# Nanobody substitutions against a DUF3168 domain-containing protein

The target is a DUF3168 domain-containing protein from Pseudomonadota.

Target sequence: MANPTFESIRLAIERRLATWDGVPVEYDGAPHCPALKAAIEAKQSWVRCTIQHTQSITAGIGSSPCVRRTGLVQFQVFTDRLKSSRPAALLADSLAAHFEYYQDGQFETQAASVQRIGDSDGWYMYLVSLPFRMG

Starting nanobody sequence: DVQLVESGGGLVQPGGSLRLSCAASGFTISGKSMGWFRQAPGKEREFIGTILGVIDSPWYAVSEKGRFTISRDNSKNTLYLQMNSLRPEDTAVYYCARVGGARLGENVEYWGQGTLVTVSS

All structures and binding outcomes here are computed predictions, and none comes from an assay.

## CDR3 and CDR2 side chains

Scoring of R103S against the target places its predicted binding above that of the starting design. In the binder's CDR3, R103 rests against target Y27, whereas serine finds no lasting partner. Elsewhere, binder K65 gains a hydrogen bond to the backbone of target A42. The long, flexible arginine may cost more to hold in place than its one contact repays. The R103S mutant becomes the working design.

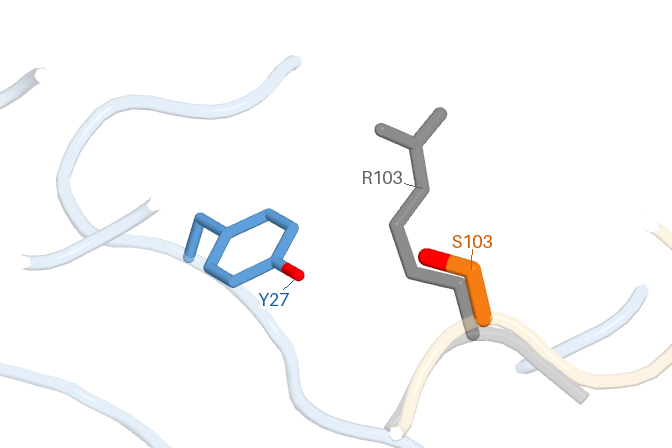
R103S is shown near target Y27, with the old side chain gray, the new one orange and the target blue. Dashes in these pictures mark polar contacts in a single prediction; some don't hold up in repeat predictions, and the text doesn't count them.

With W59F and G101Y together, predicted binding suffers severely. W59 in CDR2 lies against target P24, A39 and Q44 and hydrogen-bonds to the backbone of target S45, while G101 in CDR3 only grazes target A18 through D21. The mutant cannot be placed reliably on the target. Phenylalanine lacks the indole NH, and tyrosine may crowd the loop, but the two effects cannot be separated. Neither substitution is kept.

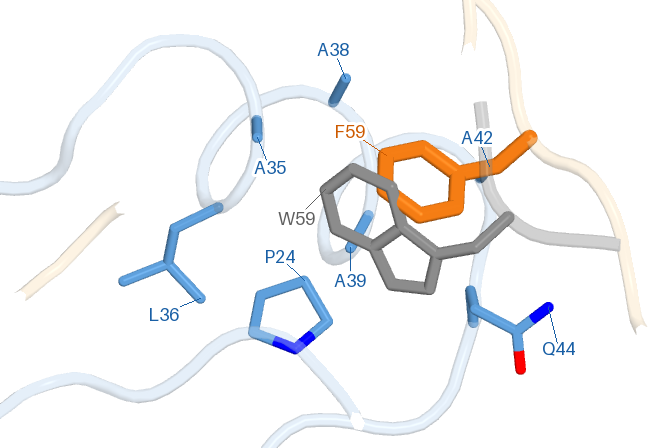
W59F is shown among target residues including P24, A39 and Q44.

The CDR3 pair V99A and G100Y seems to enhance modelled affinity. Alanine gives up only a faint contact with target D21, while tyrosine lies against target A18, T19 and D21, where glycine has no steady partner. Binder S33 also gains packing on D21 and a hydrogen bond to its backbone, and binder G53 pairs with D21 backbone to backbone, although the K65 bond disappears. The added ring is a plausible source of the gain, but neither substitution is tested alone. Both join the working design.

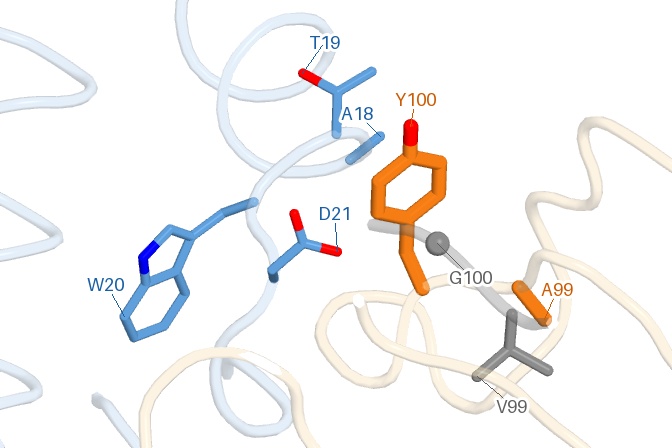
G100Y and V99A are shown beside target A18, T19, W20 and D21.

## Along target A18 to V25

In predicted binding, the S33R and Y100L mutant falls far short of the working design. S33 in CDR1 nestles against target D21 and hydrogen-bonds with it, and Y100 covers target A18, T19 and D21. No trustworthy pose remains after the change. Arginine might seem a natural partner for aspartate, but it may be too long for this close fit, and leucine lacks tyrosine's flat face. Either could be responsible, and both are dropped.

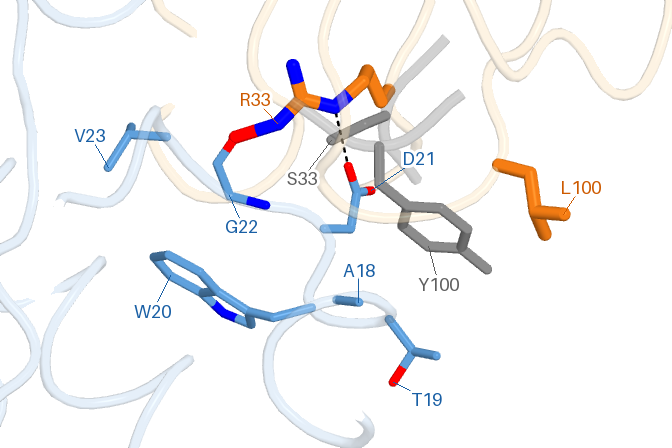
S33R and Y100L are shown along target A18 through V23.

Relative to the working design, G101H with A102Y is predicted to be highly detrimental to binding. Binder G101 now skims target G22, V23 and P24, while A102 touches target W20 and shares a backbone hydrogen bond with target V25. The mutant has no dependable binding mode. This part of CDR3 runs close to the target backbone, where two added rings probably do not fit. The small residues stay.

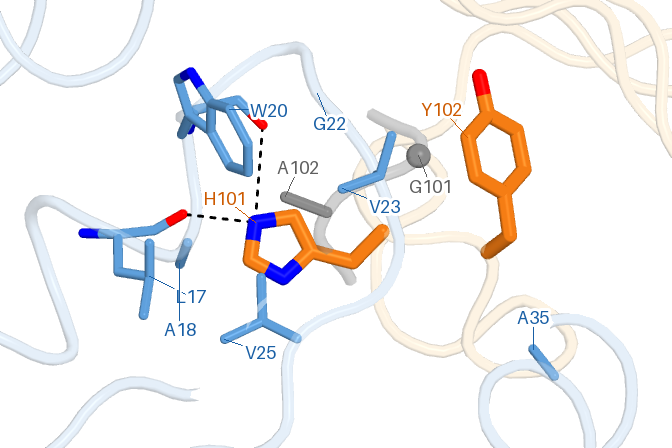
G101H and A102Y are shown with target residues including W20, G22, V23 and V25.

Computed binding for A102L with N107W comes out far below the working design. Besides replacing the alanine against target W20 and V25, this pair removes the CDR3 asparagine that hydrogen-bonds to the backbone of target A18. No convincing complex emerges. Crowding at position 102, loss of the compact polar group at 107, or both could explain this, and the pair is discarded.

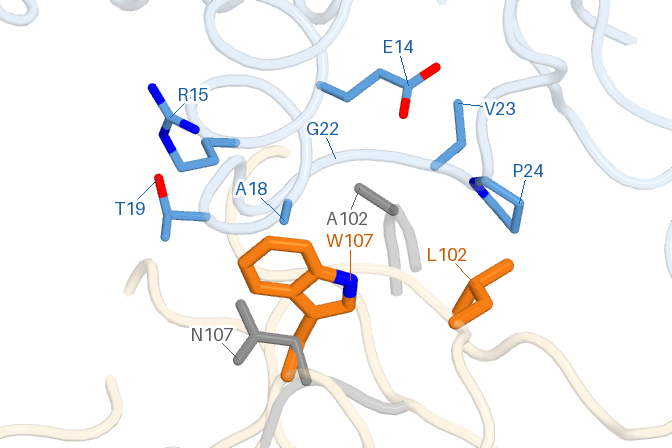
A102L and N107W are laid onto the earlier design's pose, near target residues including A18, T19 and V23.

When S33L is combined with N107G, modelled binding drops sharply. In the working design, these binder positions hydrogen-bond to target D21 and the backbone of target A18, respectively. The mutant's placement is too uncertain to assign contacts. Leucine would bring hydrophobic bulk beside an acidic residue, and glycine has no side chain to reach A18, so either may do harm. Neither is carried forward.

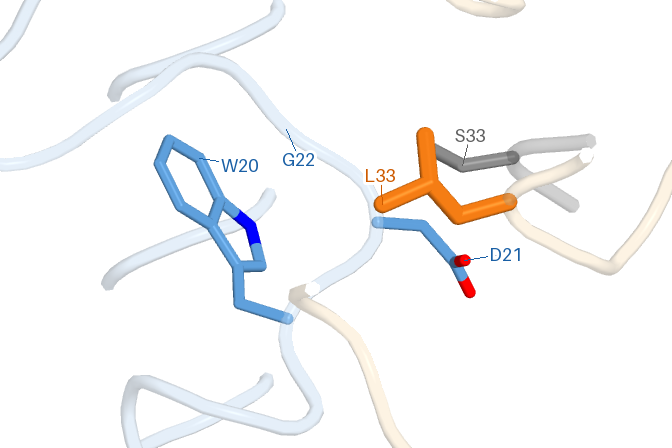
S33L is laid onto the earlier design's pose beside target W20, D21 and G22.

V54H with A102W seems to diminish predicted affinity greatly. V54 in CDR2 bridges two parts of the target, touching loop residues D21 and G22 and helix residues L90, L91 and S94, and its backbone bonds to that of D21. The mutant finds no reliable pose. Polar histidine may suit the leucine patch poorly, and tryptophan may overfill the alanine's place by target W20. The pair is rejected, like the other enlargements of A102, though each of those also comes with a second substitution.

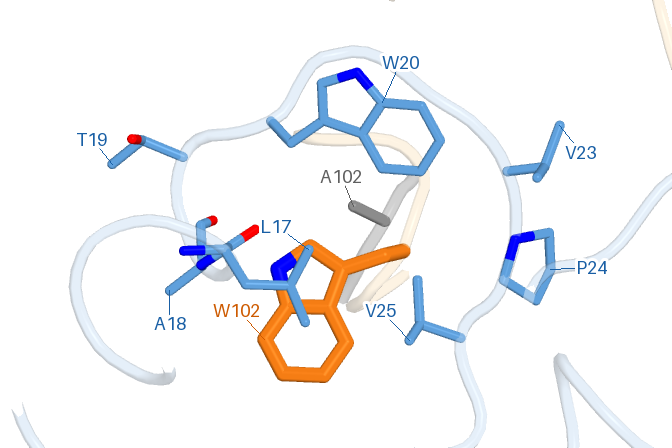
A102W is shown among target residues including W20, P24 and V25.

## Target P24 and the A35 to A39 helix

The L104G mutant is expected to underperform the working design in binding. L104 in CDR3 leans on target P24, whereas glycine only brushes target A35. Binder W59 gains contact with A35 and a hydrogen bond to target Q44 but loses its bond to target S45. Binder S33 and L52 also stop packing against target D21 and V23, respectively. Leucine's hydrophobic contact with the proline appears to help seat the neighboring loops, and L104 is retained.

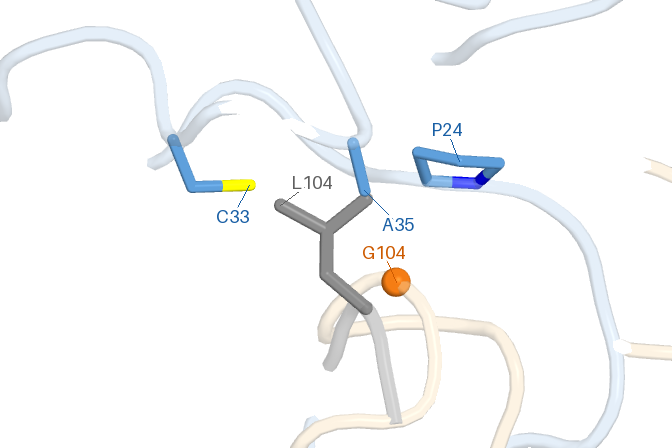
L104G is shown near target P24, C33 and A35.

W59V is likely to be very damaging to binding, according to the prediction. Valine reaches target A38, A39 and Q44 but loses tryptophan's contact with target P24 and its hydrogen bond to S45. The nanobody shifts, bringing its F47 onto target P34 and A35 and its L52 onto P24. Meanwhile, binder I55 leaves target P87, Y60 loses its backbone bond to target Q44, and S33 no longer packs against target D21. Valine seems too short to span this surface in the original pose, and the working design keeps W59.

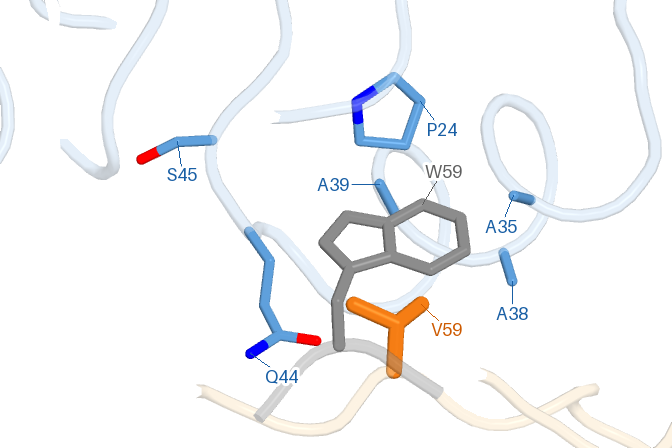
W59V is shown with target P24, A35, A38, A39, Q44 and S45.

## The target loop from W20 to V25

Y100W places far below the working design in predicted binding. Tryptophan keeps tyrosine's contacts with target T19 and D21 but misses A18. Binder A102 also loses its backbone bond with target V25, and binder V62 comes off target A38. The larger ring may push CDR3 out of register, which suggests that shape matters here as well as aromatic character. Tyrosine stays.

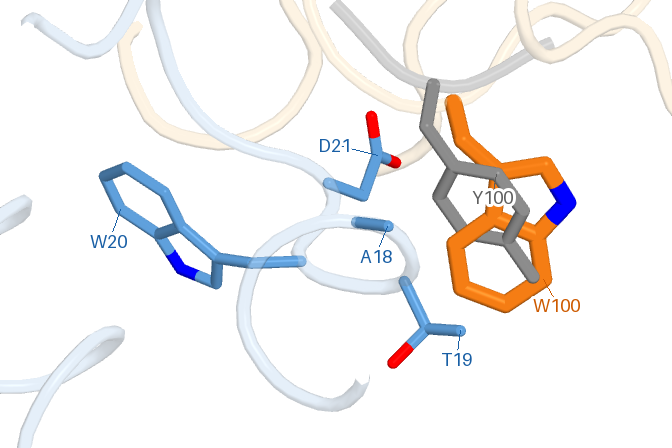
Y100W is shown beside target A18, T19, W20 and D21.

In the case of L52N, computed binding improves. Leucine at this CDR2 position touches target V23, while asparagine touches both G22 and V23. A compact polar side chain may sit more comfortably beside the exposed backbone of a glycine-containing loop. However, binder S33 and V54 each lose a hydrogen bond to the backbone of target D21, and V54 stops packing against it, so the contacts do not fully explain the gain. L52N enters the working design.

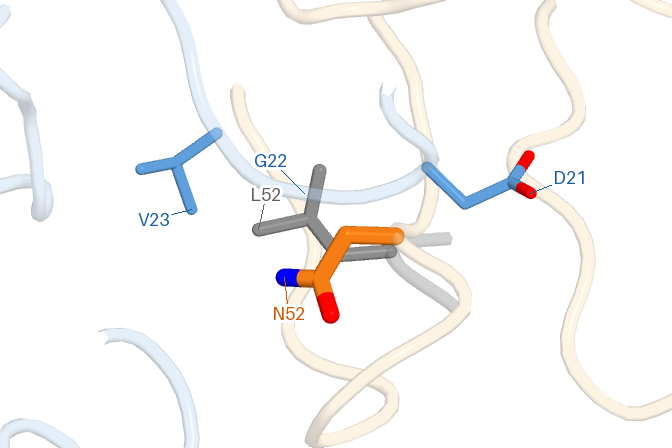
L52N is shown next to target D21, G22 and V23.

R98F appears to weaken modelled affinity drastically. R98, at the base of CDR3, forms a salt bridge with target D21, and with phenylalanine there no credible pose is found. An uncharged ring cannot balance the aspartate, so this single substitution points to the charge pair as an anchor of the interface. Arginine is kept.

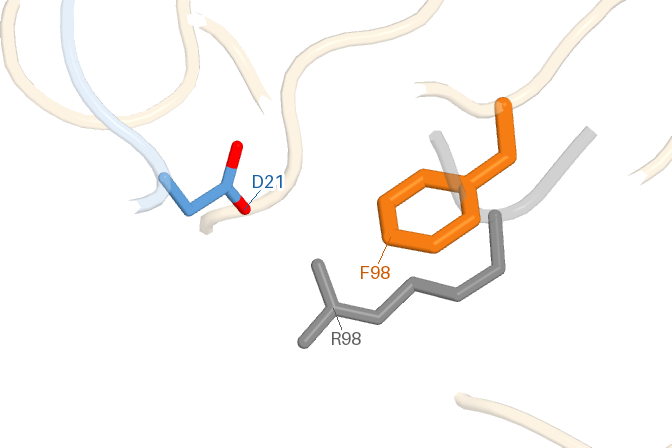
R98F is shown with target D21.

The predicted binding of the W59G and G101F mutant trails that of the working design. Glycine gives up tryptophan's contacts with target P24, A39 and Q44, while position 101 goes from skimming target G22 through P24 to resting on target A35. The pose moves, with binder F47 meeting target P34 and A35 and binder V62 meeting target E41. Binder Y60 loses its bond to Q44, and L104 leaves P24. The setback is milder than that of W59V, perhaps because F101 partly compensates, although the two are made from different working designs. Neither substitution is adopted.

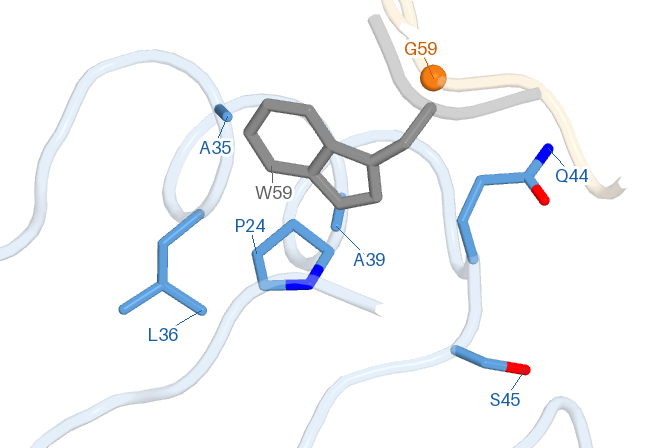
W59G is shown with target P24, A35, L36, A39, Q44 and S45.

G53K is expected to be strongly detrimental to binding relative to the working design. G53 in CDR2 shares a backbone hydrogen bond with target D21, and the lysine mutant has no well-defined position on the target. Despite its complementary charge, lysine probably obstructs that close approach or disfavors a turn that glycine allows. The glycine remains.

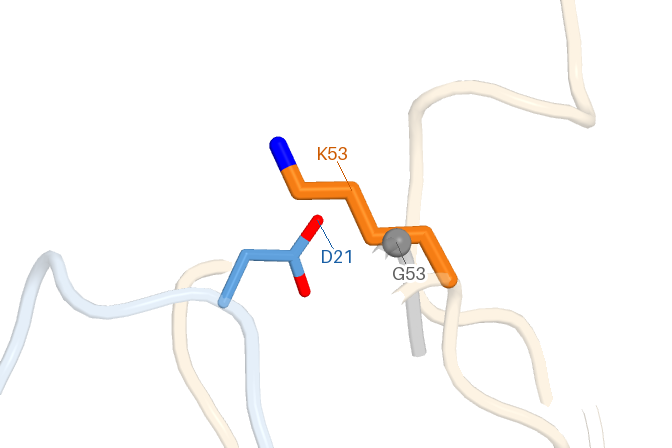
G53K is shown beside target D21.

## The interface as a whole

The best design overall carries L52N, V99A, G100Y and R103S. Its predicted binding is far better than that of the starting design, and its interface is modelled with confidence.

Final nanobody sequence: DVQLVESGGGLVQPGGSLRLSCAASGFTISGKSMGWFRQAPGKEREFIGTINGVIDSPWYAVSEKGRFTISRDNSKNTLYLQMNSLRPEDTAVYYCARAYGASLGENVEYWGQGTLVTVSS

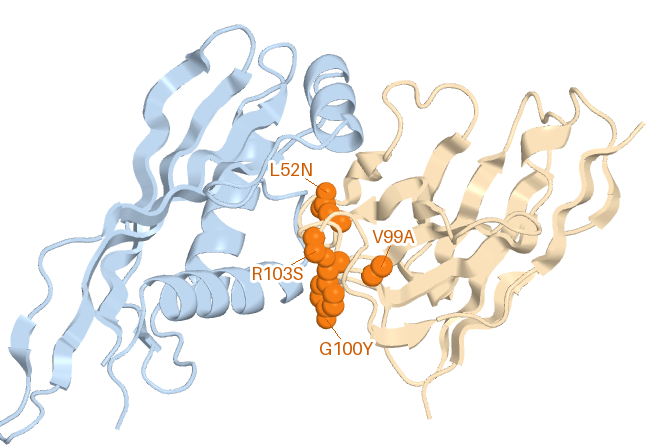
The whole final complex is shown with the target pale blue, the binder pale orange and the side chains that differ from the start as orange spheres.

The predictions favor a binder that surrounds target D21, with arginine at 98 for the salt bridge, glycine at 53 for backbone pairing and, less certainly, a small serine at 33. Nearby, they prefer asparagine to leucine at binder position 52, against target G22 and V23. In CDR3, they favor tyrosine at 100 over target A18 and T19, leucine at 104 on target P24, and serine over arginine at 103. A small residue at 102 and a hydrogen-bonding one at 107 also appear useful along the target backbone, though that evidence comes only from paired substitutions.

Beyond that loop, the favored binder sets hydrophobic V54 and I55 against the target helix around L90 and L91, and spans target P24, A39 and Q44 with W59, backed by the Y60 backbone bond to Q44. The predictions argue against shrinking W59 or L104, enlarging Y100 to tryptophan, or removing the charge at 98. They also discourage adding bulk where the two backbones meet, even when the new side chain offers target D21 a positive charge.